The target is thioredoxin from Eubacteriales: MILDILETNYDKYVINNKDLIILDFGATNCGPCKILDKTLEEIEDKNKNIIIGKVNIEHSPSIAIKYGVMSVPTIVILKENKVIQKISGLKDKEFIEKLINNS

The starting binder is a nanobody: QVQLVQSGGGLVQAGGSLRLSCAASVRASSIVISGWYRQAPGKQRELVADIRSGGTTRYADSGKGRFTISRDNAKNTVYLQMNRLKPEDTAVYYCHALLSGDNYRFAWGQGTQVTVSS

Co-folded model of the target and the binder:
Amino acid sequence: MILDILETNYDKYVINNKDLIILDFGATNCGPCKILDKTLEEIEDKNKNIIIGKVNIEHSPSIAIKYGVMSVPTIVILKENKVIQKISGLKDKEFIEKLINNS
Amino acid sequence: QVQLVQSGGGLVQAGGSLRLSCAASVRASSIVISGWYRQAPGKQRELVADIRSGGTTRYADSGKGRFTISRDNAKNTVYLQMNRLKPEDTAVYYCHALLSGDNYRFAWGQGTQVTVSS
């Protein structure tokens, strides 16, 4: 189950977490974002050790700005609070899984 | 191409006021959120205030009660009134907008320096 990341819970789930985290930046009426969300749900189902958080940039633009996100969809992969990868646009499951495995 | 053109800013003594303006080159109907962020040297950009298309406003704690954001949709312009300025308000202020579309995009103004002297 993908978490909703808000300014109010960001510290709890992202800052205070040393594990691998994927931030999935999207918007309410964004077709490509919905496709990526589905892909990430499949990845989470197979990889229960990965934390995936959804950031809606309409609700939480400050979080997107923190990571220099300019458009959606965008994925930011974090480990120990460090940005490992920032990837704009749709990517398939195999591409994302390869990035996770090489982290 | 979206342009956000800022005006206002400058040097002011503590306790003074400034009004920042930001005019957009796109129709107001394309703007989901607009507002200001600021960046002091060595710090990340931080929210100052924003206003949503429906009129809801949000303020960072640092300026709450002193800053007021407003919008004129006929002019595609958003305003930030800053009162009772403090030296710690010194920063570059950036107008921003979140634009609707297939990929939703942020746009940024050029930045304007606000310097508050003691």

The target site combines a mostly nonpolar helical surface, including Pro61, Ala64 and Ile65, with loops carrying Ala27, Asn29, Cys30, Ile57, Glu58, His59 and Val69 through Pro73. Residues are numbered sequentially along each chain, without an antibody numbering scheme. All structures and outcomes here are computed predictions, not laboratory measurements. Every change is to the binder, and each variant is compared with the incumbent, the best design so far.

Q: In CDR3, Leu98 packs against target Ile57 and Glu58. Tyr104 covers target Ala27, Asn29, Cys30 and Val72, and both touches and hydrogen-bonds to Glu58. Leu98 to Phe with Tyr104 to His: good idea or bad for binding?

A: Bad; predicted binding drops steeply, and no reliable pose emerges. Phe may crowd its spot, or His may cover too little of the loops.

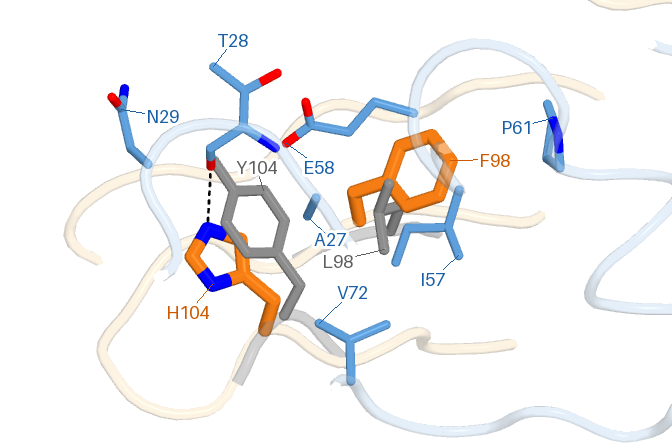
Leu98 to Phe and Tyr104 to His near target Ile57, Glu58 and Val72, with old side chains gray, new ones orange and target residues blue. Each close-up shows one of several predicted models, with close polar atoms joined by dashes; the text goes by what most predictions agree on, which may be fewer bonds.

Q: Val32 in CDR1 grazes target Glu58. Phe106 in CDR3 rests on target Ile57, Pro61, Ala64, Ile65 and Met70, forming a backbone hydrogen bond with Met70. With Val32 to Ile and Phe106 to Lys, is binding tighter, looser or the same?

A: Much looser, by prediction, with no dependable placement. Burying a charge among nonpolar residues is the likelier problem, though neither change is tested alone.

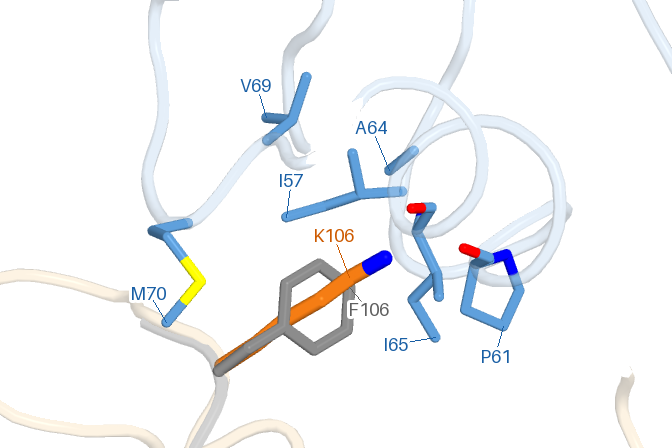
Phe106 to Lys near target Ile57, Ile65 and Met70, with the variant overlaid on the earlier pose.

Q: Asn103 in CDR3 makes a backbone hydrogen bond with target Val72, next to Tyr104 on the target's loops. Might Asn103 to Ile with Tyr104 to His bind more poorly?

A: Yes, poorer binding is expected, and the pose is uncertain. His104 recurs and so invites suspicion, but branched Ile could also strain the loop's backbone.

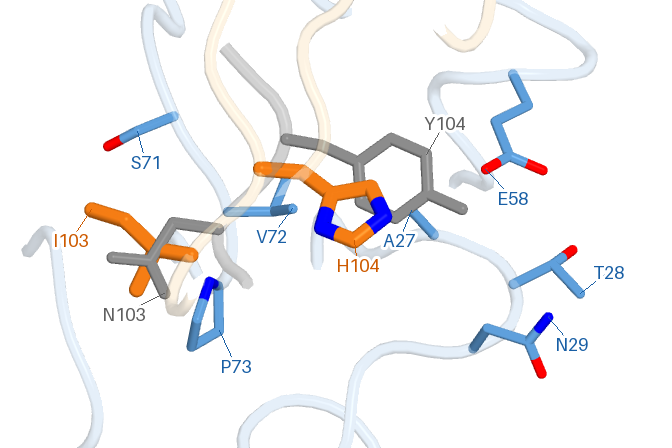
Asn103 to Ile and Tyr104 to His beside target Asn29, Glu58 and Val72.

Q: Ile33 in CDR1 touches target Glu58 and Pro61, while Asp50 in CDR2 just brushes Pro61. Would Ile33 to Leu with Asp50 to Leu tighten or loosen the grip?

A: Tighten it, in the model, making this the incumbent. Leu33 keeps only the Glu58 contact, and Leu50 still just brushes Pro61. Removing a charge beside nonpolar proline may help, but the credit cannot be divided.

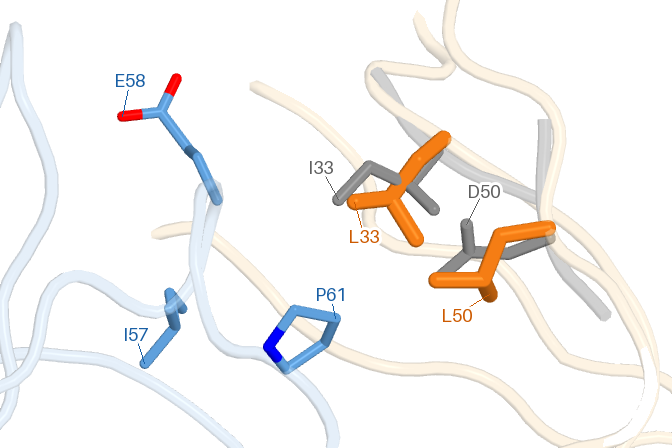
Ile33 to Leu and Asp50 to Leu near target Ile57, Glu58 and Pro61.

Q: Gly54 in CDR2 has no lasting target contact. Is Gly54 to Ser a good idea or a bad one?

A: Neither, really; predicted binding holds steady, and Gly stays. Ser also sits clear of the target, which probably explains the indifference.

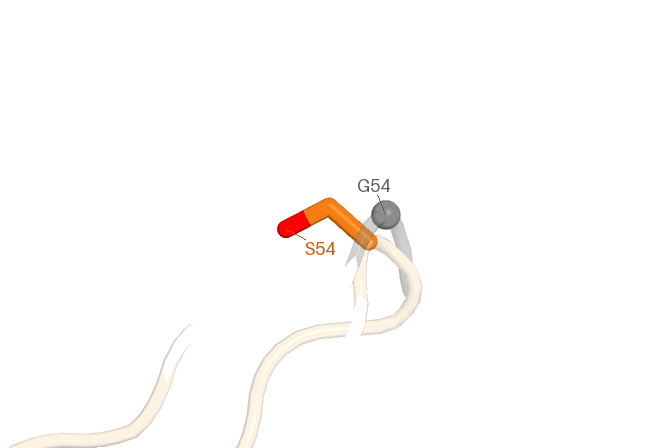
Gly54 to Ser, with no target residue near enough to draw.

Q: Leu33 touches target Glu58, and Phe106 occupies the target's nonpolar patch around Ile65. What is the verdict on Leu33 to Met with Phe106 to Trp: tighter, looser or the same?

A: Looser is the prediction, without a trustworthy pose. Trp may be too large for the patch, although Met33 could contribute.

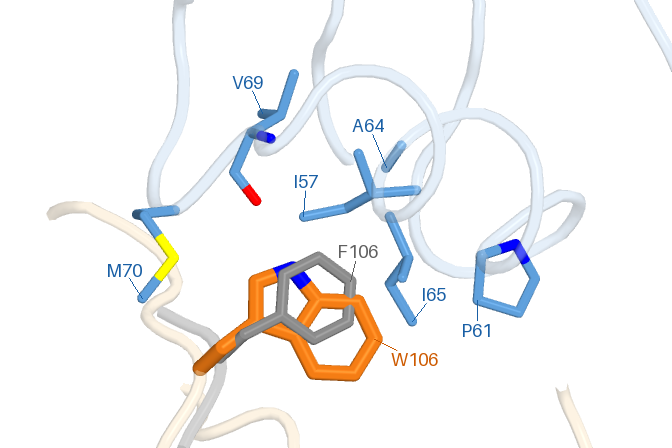
Phe106 to Trp among target Ile57, Pro61, Ile65 and Met70.

Q: Arg58 in CDR2 forms a salt bridge with target Glu7, and Asn103 bonds to the backbone of target Val72. Might Arg58 to Trp with Asn103 to Val bind more poorly?

A: Yes, far poorer binding is expected, and the model cannot place the binder with confidence. Trp cannot form the salt bridge, and Val may disturb the loop; either could matter.

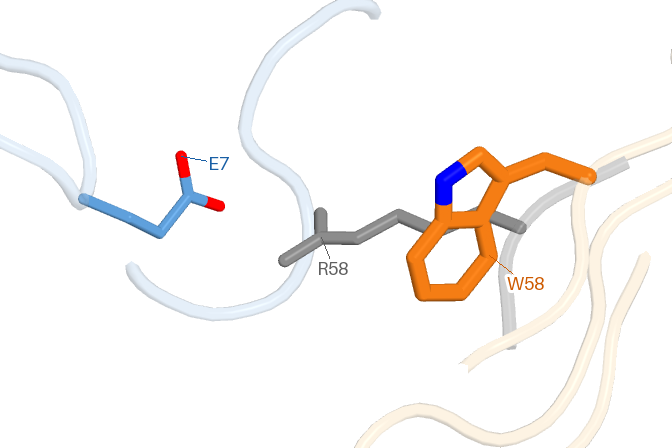
Arg58 to Trp near target Glu7.

Q: Would Arg58 to Phe alone, replacing the partner of target Glu7, tighten or loosen the grip?

A: Loosen it, as modelled. Phe finds no steady contact. The cost could come from losing the charge pair or from adding a bulky ring.

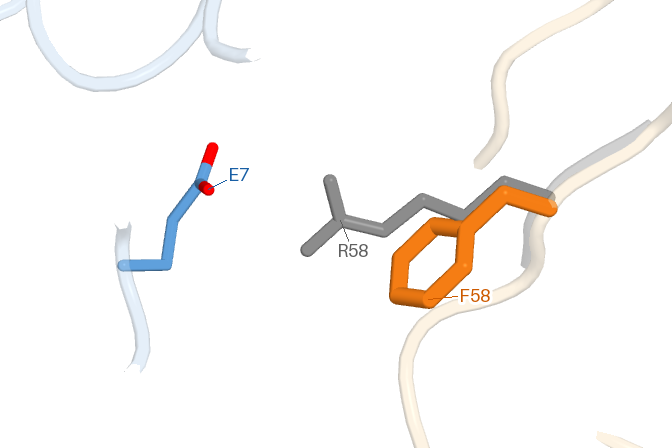
Arg58 to Phe near target Glu7.

Q: Ser30 in CDR1 makes no steady target contact, and Arg58 still pairs with target Glu7. Ser30 to Arg with Arg58 to Thr: good idea or bad?

A: Good; predicted affinity rises, and both changes enter the incumbent. Neither new residue holds a contact, so contacts do not explain the gain. The salt bridge appears dispensable here, suggesting that aromatic bulk hurt at binder position 58, unless Arg30 is compensating.

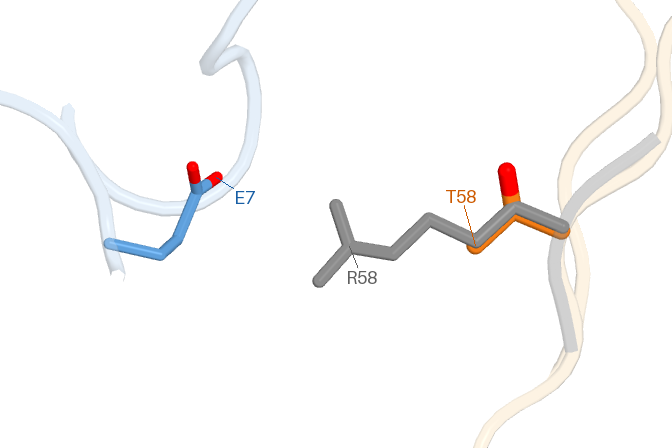
Arg58 to Thr near target Glu7.

Q: Tyr104 now packs against target Ala27, Glu58 and Val72, with a backbone hydrogen bond to Val72. Is Tyr104 to Leu tighter, looser or the same?

A: Far looser in the prediction, with no settled pose. This lone change suggests that a nonpolar side chain is not enough: the loops seem to need tyrosine's broad ring, and perhaps its hydroxyl.

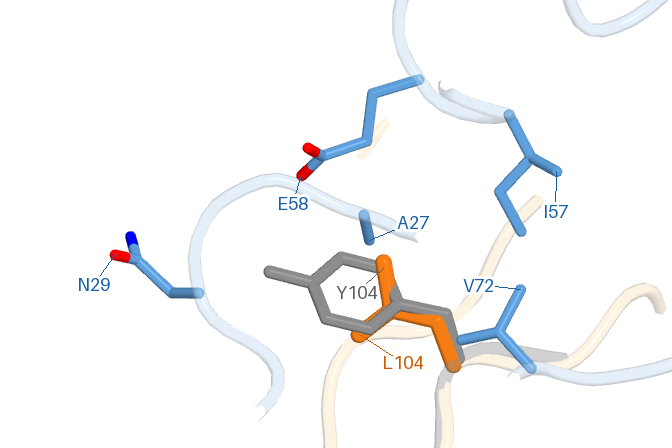
Tyr104 to Leu near target Ala27, Asn29, Glu58 and Val72.

Q: Leu50 skims target Pro61, and Leu98 contacts target Ile57 and Glu58. Might Leu50 to Tyr with Leu98 to Ile bind more poorly?

A: No; binding is predicted to be similar, and the incumbent stands. Tyr50 packs against Pro61, while Ile98 keeps only Ile57. Binder Val32, His96 and Tyr104 gain packing on target Glu58, Ile65 and Ile57 respectively, but Phe106 loses Pro61. The gains and losses may cancel.

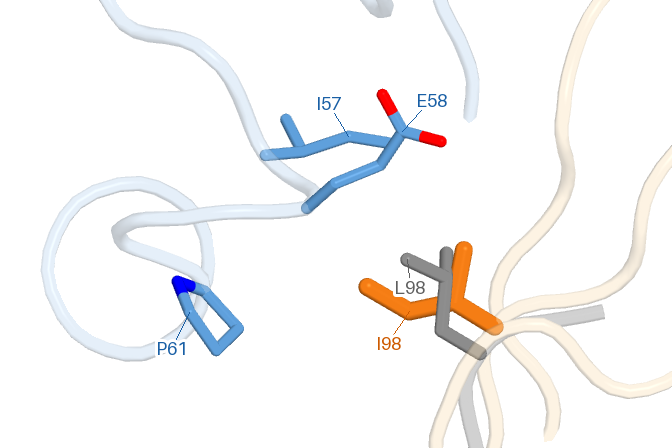
Leu98 to Ile beside target Ile57, Glu58 and Pro61.

Q: His96 in CDR3 lightly touches target Ile65. Would His96 to Met tighten or loosen the grip?

A: Tighten it greatly, the model predicts, and this becomes the incumbent. Met96 itself still only grazes Ile65, but Leu50 now packs against target Pro61 and Arg105 against target Ser71. A flexible, nonpolar side chain may let the surrounding interface seat better.

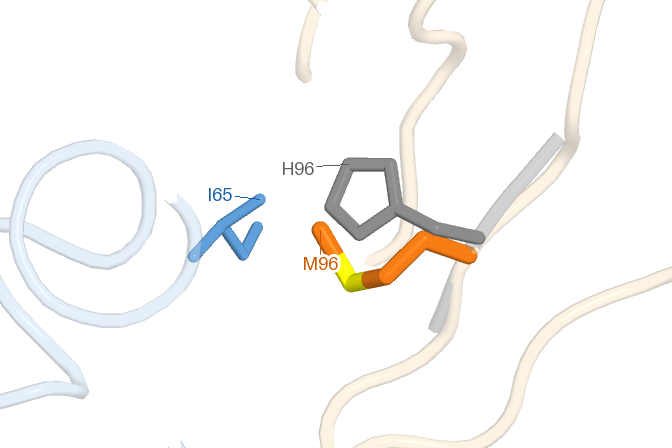
His96 to Met beside target Ile65.

Q: Tyr104 spans target Ala27, Asn29, Cys30, Glu58 and Val72, keeping its backbone bond. Is Tyr104 to Asn a good idea or a bad one?

A: Bad; computed binding falls. Asn loses those contacts and only brushes target Met70. Like Leu and His, it probably cannot cover the surface that tyrosine does.

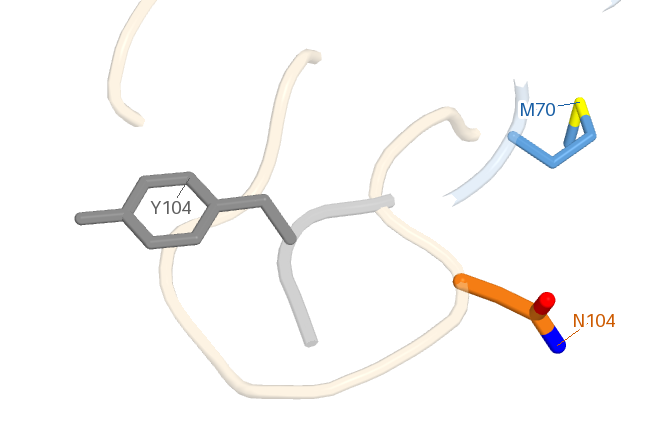
Tyr104 to Asn near target Met70, with the earlier binder overlaid on the new pose.

Q: Arg105 in CDR3 leans on target Ser71. Is Arg105 to Thr tighter, looser or the same?

A: About the same, by prediction, so Arg stays. Thr also touches Ser71, though Tyr104 loses target Asn29. This contact seems to require neither length nor charge.

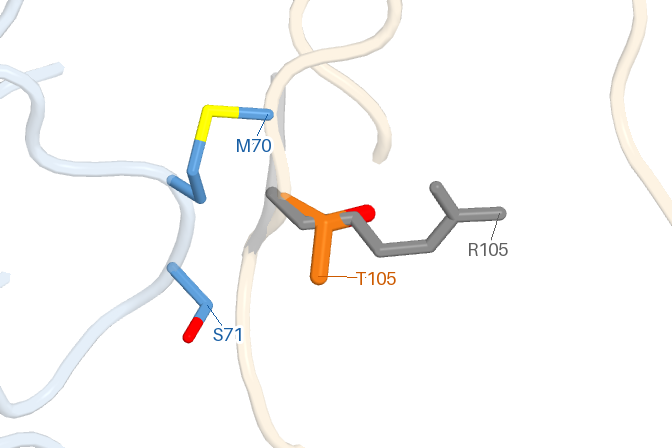
Arg105 to Thr beside target Met70 and Ser71.

Q: Met96 grazes target Ile65, and Phe106 fills the target's nonpolar patch, now including Val69. Might Met96 to His with Phe106 to Gln bind more poorly?

A: Yes, much poorer binding is expected. His96 packs on Ile65. Gln106 keeps its packing and backbone bond with target Met70 and hydrogen-bonds to Val69's backbone, but leaves the rest of the patch. The backbone bond to target Val72 shifts from Tyr104 to Asn103, Tyr104 gains target Ile57, and Arg105 loses target Ser71. Undoing Met96 probably costs something, as does trading broad packing for a hydrogen bond.

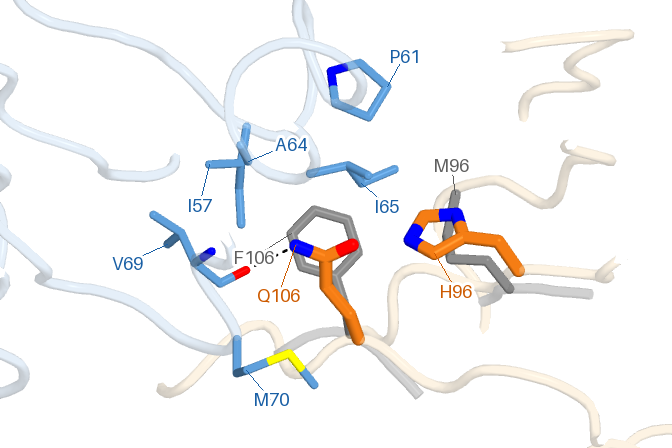
Met96 to His and Phe106 to Gln near target Ile65, Val69 and Met70.

Q: Arg105 touches target Ser71, and Phe106 sits on the target patch between Ile57 and Met70. Would Arg105 to Lys with Phe106 to His tighten or loosen the grip?

A: Loosen it sharply, in the model, leaving no credible pose. Since position 105 tolerates Thr, the smaller, more polar ring at 106 is the likelier cause.

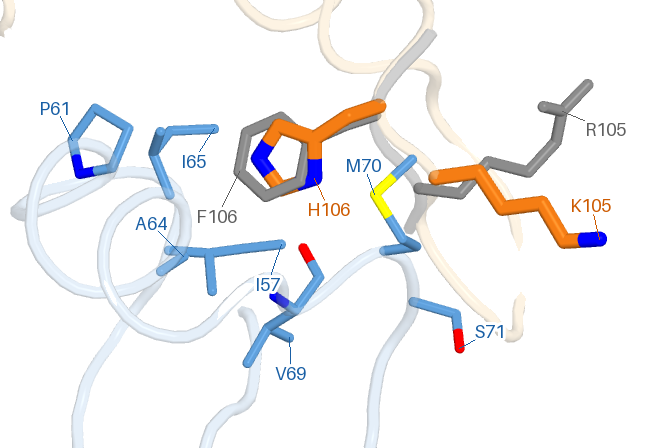
Arg105 to Lys and Phe106 to His near target Ile65, Met70 and Ser71.

The best design overall carries Ser30 to Arg, Ile33 to Leu, Asp50 to Leu, Arg58 to Thr and His96 to Met. It has a confidently modelled interface and is predicted to bind far better than the start.

Its sequence is: QVQLVQSGGGLVQAGGSLRLSCAASVRASRIVLSGWYRQAPGKQRELVALIRSGGTTTYADSGKGRFTISRDNAKNTVYLQMNRLKPEDTAVYYCMALLSGDNYRFAWGQGTQVTVSS

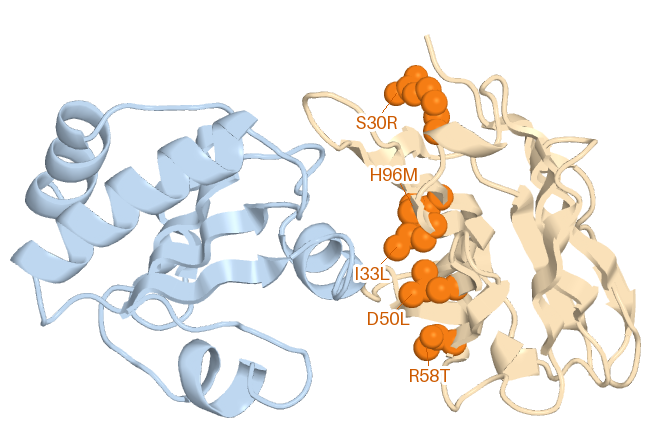
The final complex, with the target pale blue, the binder pale orange and side chains that differ from the start as orange spheres.

The predictions favor two aromatic anchors in the binder, each with a backbone hydrogen bond: Tyr104 across the target loops around Val72, and Phe106 on the nonpolar patch around target Ile65 and Met70. Around them, they favor nonpolar side chains: Leu33, Leu50 and Leu98 against target Ile57, Glu58 and Pro61, and especially Met96 near target Ile65. Binder Tyr37 hydrogen-bonds to target Ser62, Arg52 bonds to the backbone of target Glu58 and His59, and Trp108 packs on target Ile65 and Met70, though these three go untested. Binder positions 54 and 105 accept small polar residues.

The predictions argue against smaller side chains at binder position 104 and aromatic rings at 58. Less certainly, because these changes always come paired with others, they also discourage branched nonpolar residues at 103 and charged, polar or larger replacements for Phe106.